The binder covers a patch near the N-terminus of a helix-turn-helix domain-containing protein from Burkholderiaceae. Here, short strands and their flanking loops offer backbone hydrogen-bonding groups and a mix of hydrophobic and acidic side chains. The binder is a 116-residue nanobody (VHH), numbered sequentially along its chain like the target.

Target: MESTEITINEHGFYQFPIRDIRRLFVVLVALERTGLTSTVALEDLTGHHRHTIAGDLQRLRTELYVDISVTDGLSEKRRPVKLYELVGWGPILNREGVVAAAQATEVL

Starting binder: QVQLQESGGGLVQAGGSLRLSCVASGRIDSTYQMVWFRQAPGKERKFVAAIKDTDIYYAESVKGRFTISRDNAKNTVHLQMNSLKPEDTAVYYCHSLNSRTGDKYWGKGTQVTVSS

A model of the two together, with the target as the first chain:
């Protein structure tokens, strides 16, 4: 049976089942925490696969109007990668609510 | 419905040890992940350690010094803290998460102060 469990990872992020919309929120909050970064670094924080993360960032940008910059850069190992940075939250999502849903550090 | 109560905090000198306990008033079974967080003054609450069934995780800053454990007979989770450092000073919070329902509960916290 596919995992339906919700857990907390070692970085304090909730781990939601596949297809739970809150997985988008976990990626967004991880991006805010890191600043300019790659999907490899986001994979380490979120526990989500890096290709899923790339798709989620595109959904956040195109469907939820989150202002995310995408630039070309190099990894620490000098490999070509895309770099992502949260520029602004846009008009749809409320930051405080998203943070509370994505991290176990909020008591709201 | 779960209520959590931490105990065992206090003042200790650097290099010392403390053992925190978190007693749950409601039933905690294998579907619950039990987690310790800590919050230093003026800082955000941070993950320390978690236990669910056989899965145990630690924050990098505490690996090798802290040990989380669970006593199912007493409905209690412990955090054994050894080789304490001043940067471990914080309020320590117990958190429970039912992994099937997403229900979550917080304790009120216990103060740990490590003097140099």
């Amino acid at each position: 049976m596919e995992s339906t469990e919700i857990t907390i990872n070692e970085h304090g992020f909730y781990q939601f089942p596949i297809r739970d919309i809150r997985r988008l929120f976990v990626v967004l909050v991880a991006l805010e925490r890191t600043g300019l970064t790659s999907t490899v670094a986001l994979e380490d924080l979120t526990g989500h696969h890096r290709h899923t993360i790339a798709g989620d960032l595109q959904r956040l940008r195109t469907e939820l109007y989150v202002d995310i910059s995408v630039t070309d850069g190099l990894s620490e190992k000098r490999r070509p990668v895309k770099l992502y940075e949260l520029v602004g939250w846009g008009p749809i999502l409320n930051r405080e609510g998203v943070v509370a849903a994505a991290q176990a550090t909020e008591v709201l | 419905q779960v209520q959590l109560q931490e105990s065992g905090g206090g003042l200790v000198q650097a290099g010392g040890s403390l053992r925190l306990s978190c007693v749950a008033s409601g039933r905690i079974d294998s579907t619950y992940q039990m987690v310790w967080f800590r919050q230093a003054p003026g800082k955000e609450r941070k993950f320390v350690a978690a236990i669910k069934d056989t899965d145990i995780y630690y924050a990098e800053s505490v690996k090798g010094r802290f040990t989380i454990s669970r006593d199912n007979a007493k409905n209690t989770v412990h955090l054994q803290m050894n080789s304490l450092k001043p940067e471990d000073t914080a309020v320590y919070y117990c958190h429970s998460l039912n992994s099937r329902t997403g229900d979550k509960y917080w304790g009120k916290g216990t103060q740990v102060t490590v003097s140099s």

Every structure and every effect on binding here is a computational prediction, not a measurement. Each step makes its substitutions in the incumbent, the best design so far.

## Step 1: Q33E+Y58F

Binder Q33, in CDR1, rests against target T7 and I8 and hydrogen-bonds to the I8 backbone. Y58, in CDR2, only grazes target E10. With Q33E+Y58F, predicted affinity falls sharply, and the starting design remains the incumbent.

The variant cannot be placed reliably on the target. Glutamate keeps glutamine's shape but loses its hydrogen-bond donor and brings negative charge to an acidic patch. That may be the cause, though Y58F could contribute.

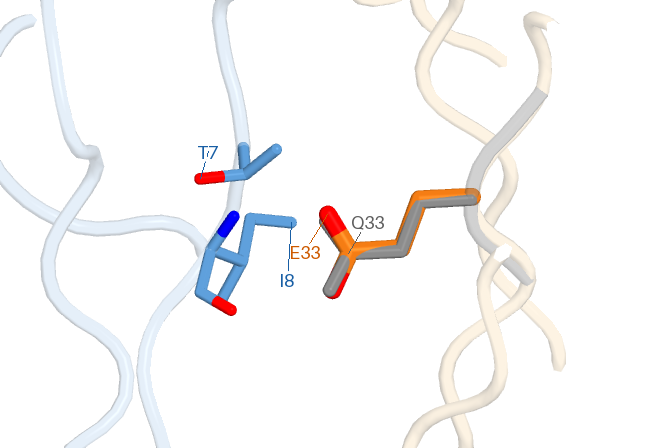
Q33E overlaid on the earlier pose beside target T7 and I8, with the old side chain gray, the new one orange and target residues blue. Throughout, dashed lines are the polar contacts of just the one model drawn; the discussion ignores those that don't recur across predictions.

## Step 2: H95F+L97N

In CDR3, binder H95 lightly contacts target I8 and Y14, while L97 nestles against target I6, T7, I8 and Y14. The H95F+L97N variant is predicted to be a much worse binder than the incumbent and is dropped.

No dependable pose emerges. Asparagine puts a polar amide among largely hydrophobic neighbors, a plausible cost that cannot be separated from that of the larger ring at 95.

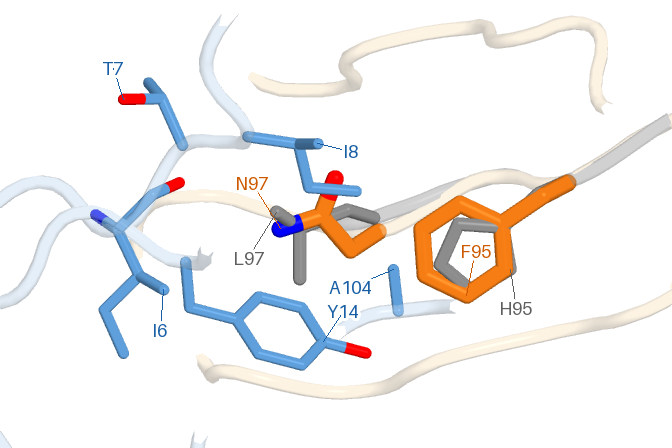
H95F+L97N overlaid on the earlier pose, with target I6, T7, I8 and Y14.

## Step 3: Y57N+Y58G

Both of these CDR2 tyrosines make only marginal contact with target E10. If Y57N+Y58G goes ahead, the incumbent is predicted to be outperformed, so the variant takes its place.

N57 and G58 still just brush E10, but the binder's framework residue F47 gains contact with target N9. Removing two bulky rings may let this face settle closer to the target. Neither substitution can take the credit alone.

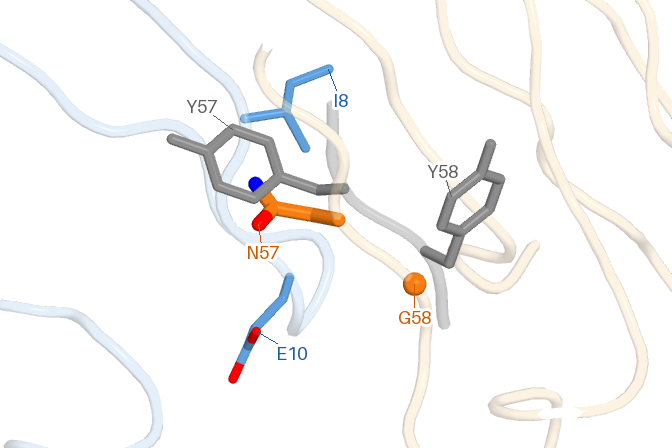
Y57N+Y58G near target I8 and E10.

## Step 4: L97G+K104S

In the new incumbent, binder L97 touches target T105 as well as I6, T7, I8 and Y14. Binder K104, also in CDR3, lies against target T105 and hydrogen-bonds to the backbone of target Q103. Predicted binding after L97G+K104S is far weaker, and neither change is kept.

The binder's position becomes uncertain. Glycine probably leaves a hollow where leucine bridged several residues, and serine may be too short to replace lysine.

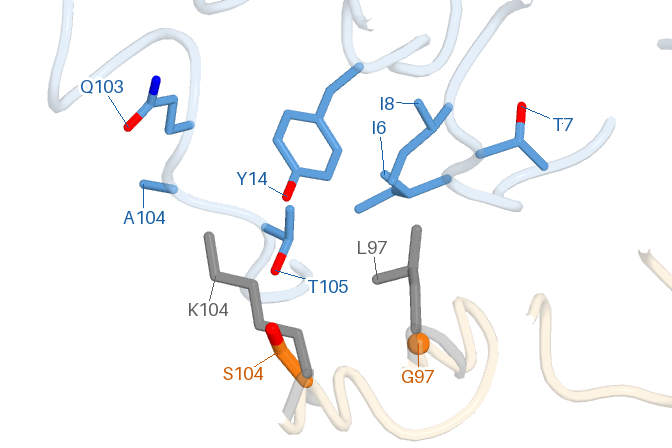
L97G+K104S overlaid on the earlier pose, with target I6, I8, Y14, Q103 and T105.

## Step 5: G58Y+K104R

Binder G58 skims target E10, and K104 contacts target Q103 and T105. Were the binder to take on G58Y+K104R, the predicted result would be little change in binding, so the incumbent stays.

The restored tyrosine also just skims E10. R104 keeps lysine's contacts and adds hydrogen bonds to target Y14 and T105, but binder H95 loses its hydrogen bond to Y14 and L97 loses contact with that ring. The gains and losses may cancel.

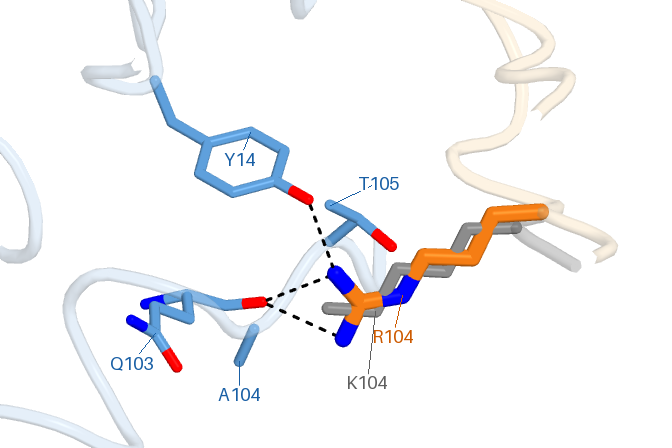
K104R with target Y14, Q103, A104 and T105.

## Step 6: T101I+G102A

In CDR3, binder T101 brushes target T105 and V107, and the backbone of G102 hydrogen-bonds to target T105. With T101I+G102A, computed affinity drops steeply, and the pair is discarded.

The modelled pose is unreliable. Glycine allows backbone angles that other residues resist, so even alanine might reshape the loop, although the isoleucine could also be responsible.

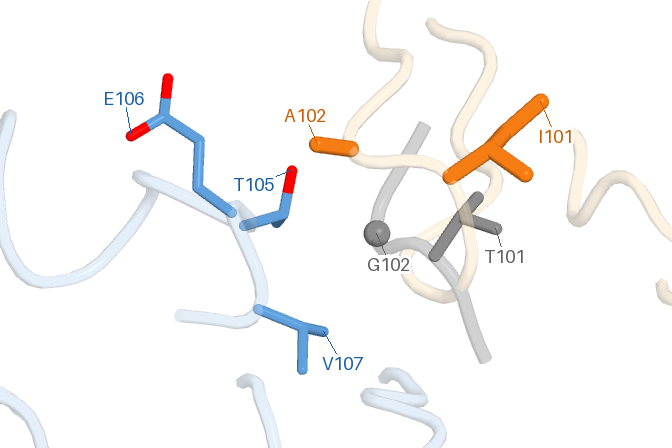
T101I+G102A beside target T105, E106 and V107.

## Step 7: G58A+G102S

These substitutions replace two binder glycines: G58, at the edge of target E10, and G102, whose backbone bonds to target T105. The G58A+G102S variant is expected to bind much less well than the incumbent, which is retained.

No clear binding arrangement is found. Position 58 accepted tyrosine in step 5, so suspicion falls mainly on the loss of glycine at 102.

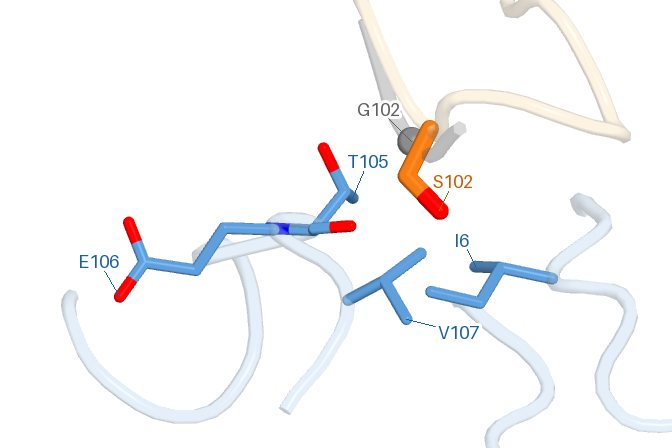
G102S overlaid on the earlier pose, with target I6, T105, E106 and V107.

## Step 8: T101H+G102R

Binder T101 has light contact with target T105 and V107, next to the backbone bond from G102 to T105. If T101H+G102R goes ahead, the incumbent is predicted to be by far the better binder, so it stays.

The complex is poorly defined. Small and large replacements for G102 have now fared alike, suggesting a need for glycine itself, though each came with another substitution.

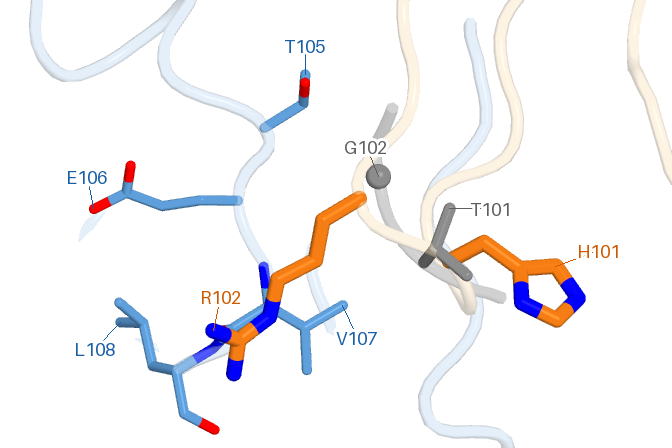
T101H+G102R overlaid on the earlier pose, with target T105, E106, V107 and L108.

## Step 9: Q33Y+S99N

Binder Q33 contacts target T7 and I8, bonding to the I8 backbone. S99, in CDR3, sits against target E5 and makes hydrogen bonds to the I6 backbone, including one from its own backbone. Binding after Q33Y+S99N is computed to be much weaker, and the variant is set aside.

There is no trustworthy pose to inspect. Both new side chains are larger and may disturb the close approach that these hydrogen bonds require.

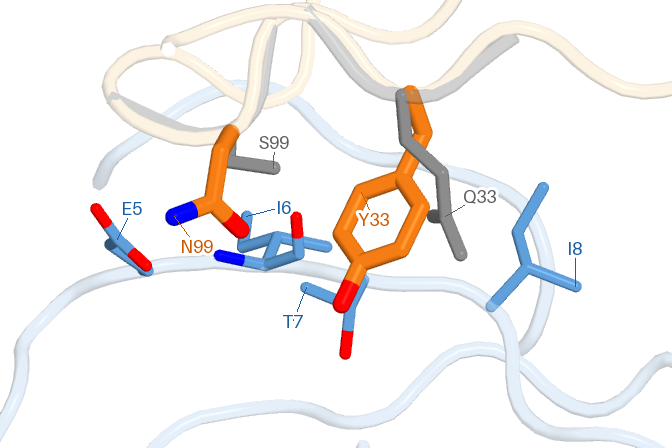
Q33Y+S99N overlaid on the earlier pose, with target E5, I6, T7 and I8.

## Step 10: L97N+S99F

Binder L97 lies in the cluster around target I6, I8 and Y14, and S99 pairs with the I6 backbone. Were the binder to take on L97N+S99F, the expected result would be a large loss of binding, so neither is adopted.

The variant finds no convincing placement. Asparagine likely suits the hydrophobic cluster poorly, while phenylalanine adds bulk and removes serine's hydroxyl.

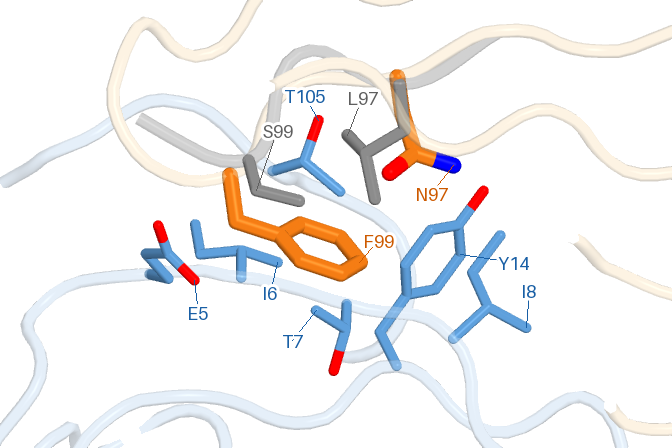
L97N+S99F overlaid on the earlier pose, with target E5, I6, I8 and Y14.

## Step 11: R100F+T101P

Binder R100, in CDR3, grazes target E5 and V107, and T101 grazes target T105 and V107. With R100F+T101P, modelled affinity falls a long way, leaving the incumbent in place.

The pose is uncertain, and such light contacts do not explain the loss. Proline may distort the loop, or arginine's charge may matter near acidic E5.

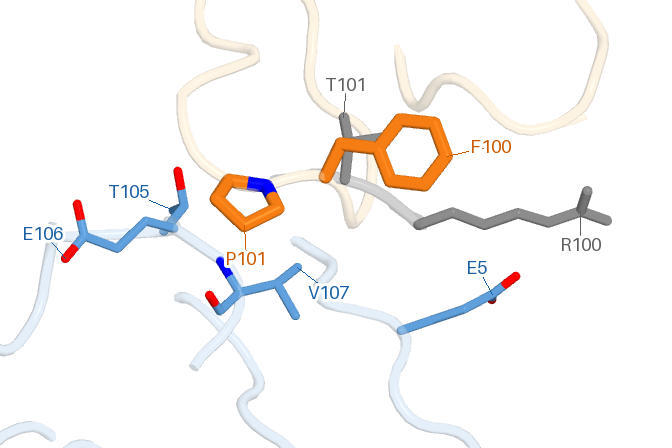
R100F+T101P overlaid on the earlier pose, with target E5, T105, E106 and V107.

## Step 12: L97V+S99N

Binder L97 touches target I6, T7, I8, Y14 and T105, while S99 meets target E5 and the I6 backbone. The L97V+S99N variant is predicted to be a far poorer binder than the incumbent and is not kept.

Its placement is doubtful. Valine is hydrophobic but shorter than leucine and may not span the cluster. S99N also appeared in step 9, however, and could account for the loss by itself.

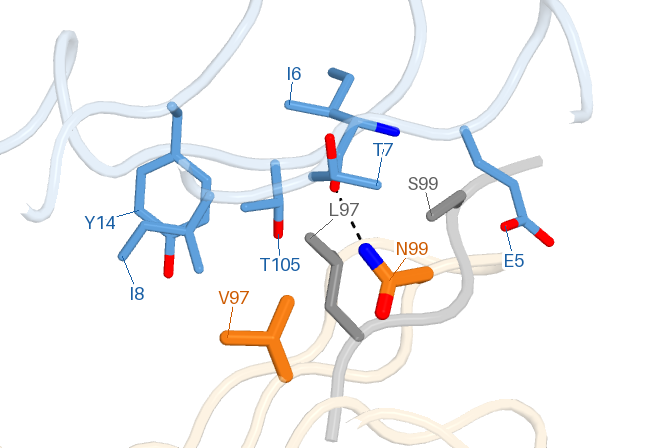
L97V+S99N with target E5, I6, I8 and Y14.

## Step 13: G58A+L97M

Binder G58 lies at the fringe of target E10, and L97 sits among target I6, I8 and Y14. If G58A+L97M goes ahead, the incumbent is expected to remain much the stronger binder, so it is retained.

No reliable complex forms in the model. Methionine is hydrophobic and close to leucine in size, so leucine's branched shape may matter. An effect of G58A cannot be excluded.

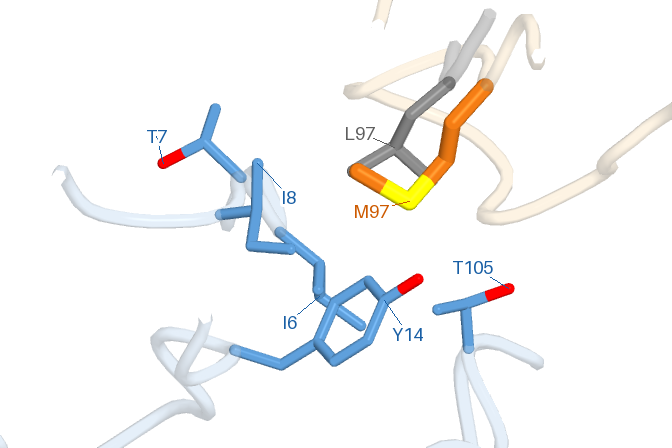
L97M with target I6, T7, I8, Y14 and T105.

## Step 14: T101K+K104V

Binder T101 is in slight contact with target T105 and V107, and K104 reaches target T105 and the Q103 backbone. Predicted binding after T101K+K104V is much weaker, and the pair is dropped.

The binder has no well-supported pose. Unlike lysine or arginine, valine has no side-chain donor for the Q103 backbone. The lysine added at 101 may carry its own cost.

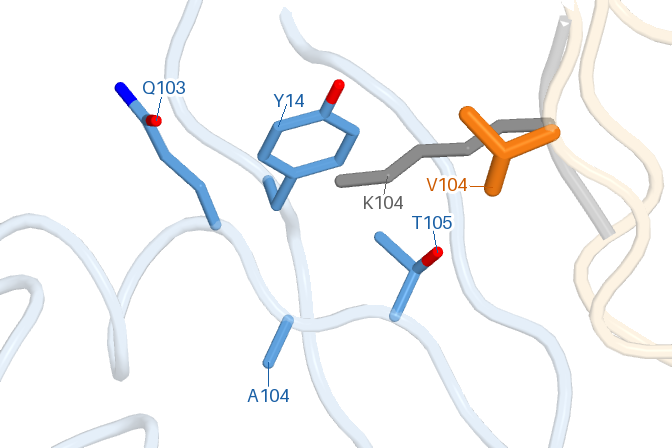
K104V overlaid on the earlier pose, with target Y14, Q103, A104 and T105.

## Step 15: S99G+R100Y

Binder S99 touches target E5 and bonds to the I6 backbone, while R100 brushes target E5 and V107. Were the binder to take on S99G+R100Y, the computed result would be a large loss of binding, so the incumbent stands.

Here the modelled contacts can be read. G99 keeps the backbone-to-backbone bond with I6 but loses serine's other bond, and Y100 leans against E5. In the framework, binder F37 loses target I8, and F47 loses both I8 and N9. The altered loop may shift the binder and pull its framework off the strand.

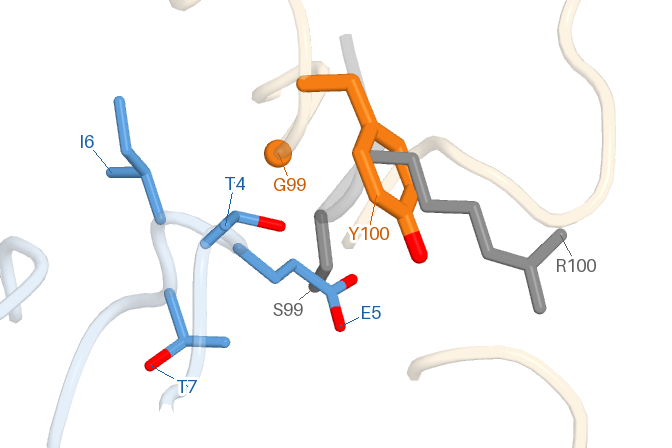
S99G+R100Y with target T4, E5, I6 and T7.

## Step 16: L97M+R100Q

Binder L97 fits against target I6, T7, I8, Y14 and T105, and R100 lightly touches target E5 and V107. With L97M+R100Q, predicted affinity falls heavily, and the variant is discarded.

Its pose is not dependable. Methionine has now fared badly with two different partners, which strengthens the case for leucine, although glutamine also removes a positive charge near E5.

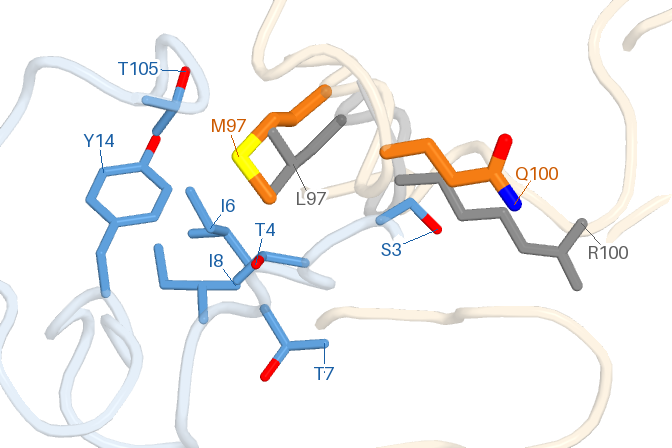
L97M+R100Q with target T4, I6, I8 and Y14.

## Step 17: L97W+K104E

Binder L97 occupies the cluster around target I6, I8 and Y14, while K104 bonds to the target's Q103 backbone. Both touch target T105. The L97W+K104E variant is computed to bind far worse than the incumbent, which carries on.

The interface is left unresolved. Tryptophan may overfill leucine's space, and glutamate reverses the charge at 104 and removes its donor.

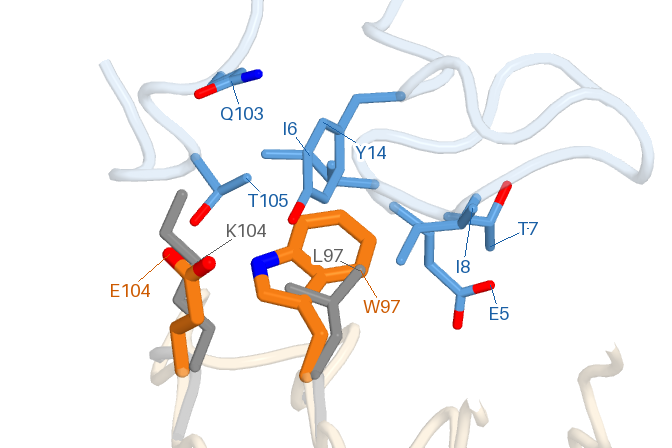
L97W+K104E overlaid on the earlier pose, with target I6, I8, Y14, Q103 and T105.

## Step 18: Q33Y+K104F

Binder Q33 and K104 each hydrogen-bond to the target backbone, at I8 and Q103, and rest against target T7 and T105 respectively. If Q33Y+K104F goes ahead, the incumbent is predicted to be the better binder by a wide margin, so both are declined.

No credible pose results. Rigid rings replace two flexible polar side chains, probably sacrificing one or both hydrogen bonds.

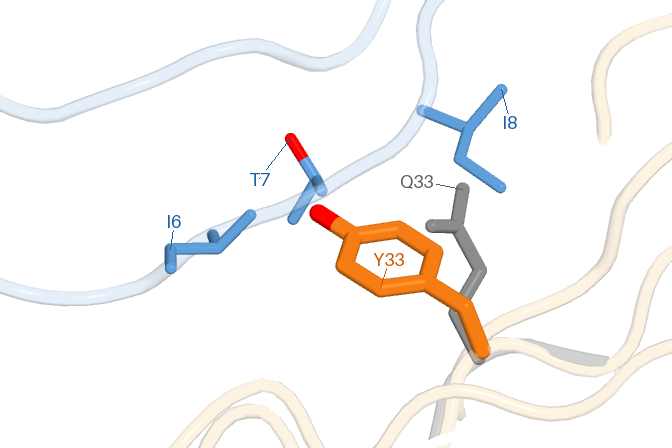
Q33Y overlaid on the earlier pose, with target I6, T7 and I8.

## Step 19: V35T+N57L

Binder V35, in CDR1, just reaches target I8, and N57 just reaches target E10. Predicted binding after V35T+N57L is stronger, and the variant becomes the incumbent.

T35 remains in light contact with I8, while L57 now lies against target N9. Binder H95 loses its hydrogen bond to target Y14. Leucine's added packing is a plausible source of the gain, but its effect is not separated from that of V35T.

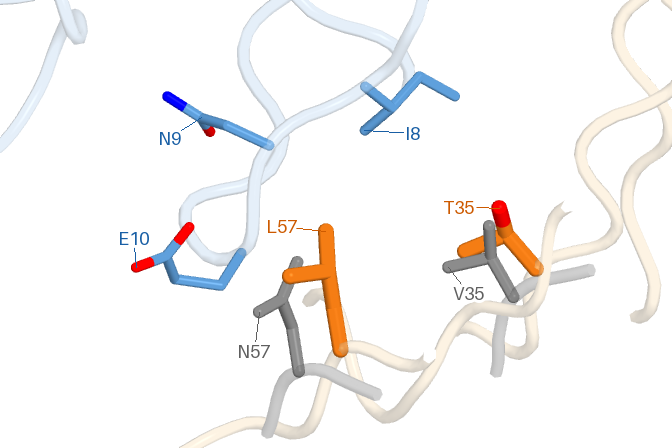
V35T+N57L with target I8, N9 and E10.

## What this target wants

The best design overall comes from step 19 and carries V35T+Y57L+Y58G relative to the start. It is predicted to bind better than the starting design, with moderate confidence in the modelled interface.

Final binder: QVQLQESGGGLVQAGGSLRLSCVASGRIDSTYQMTWFRQAPGKERKFVAAIKDTDILGAESVKGRFTISRDNAKNTVHLQMNSLKPEDTAVYYCHSLNSRTGDKYWGKGTQVTVSS

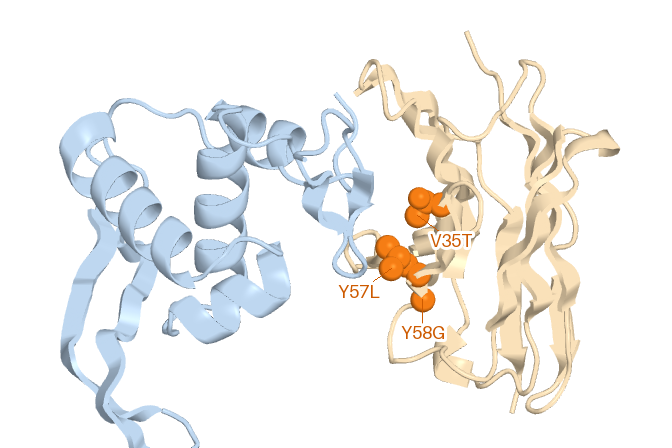
The final complex, with the target pale blue, the binder pale orange and side chains that differ from the start shown as orange spheres.

The predictions favor a binder that grips the target from E5 to Y14. Binder Q33 supplies an uncharged amide to the I8 backbone, S99 is a small polar residue paired with the I6 backbone, and L97 provides a medium-sized, branched hydrophobic side chain against I6, T7 and Y14. Binder K52 forms a salt bridge with target E5 and touches T7. The framework aromatics complete the grip, with F37 on target I8 and F47 on I8, N9, E10 and G12. K52, F37 and F47 were never varied, so the case for them rests on contacts alone.

The room for predicted improvement lies at the edge near target N9 and E10, where leucine at binder 57 and glycine at 58 do well alongside T35. In CDR3, the predictions favor keeping R100, T101 and G102, with a long, positively charged donor such as lysine or arginine at 104. They disfavor acidic or aromatic replacements at 33 and 104, and any of the tested changes at 97 or 99, including conservative ones. Because every substitution came with a partner, these preferences are inferred from patterns across steps.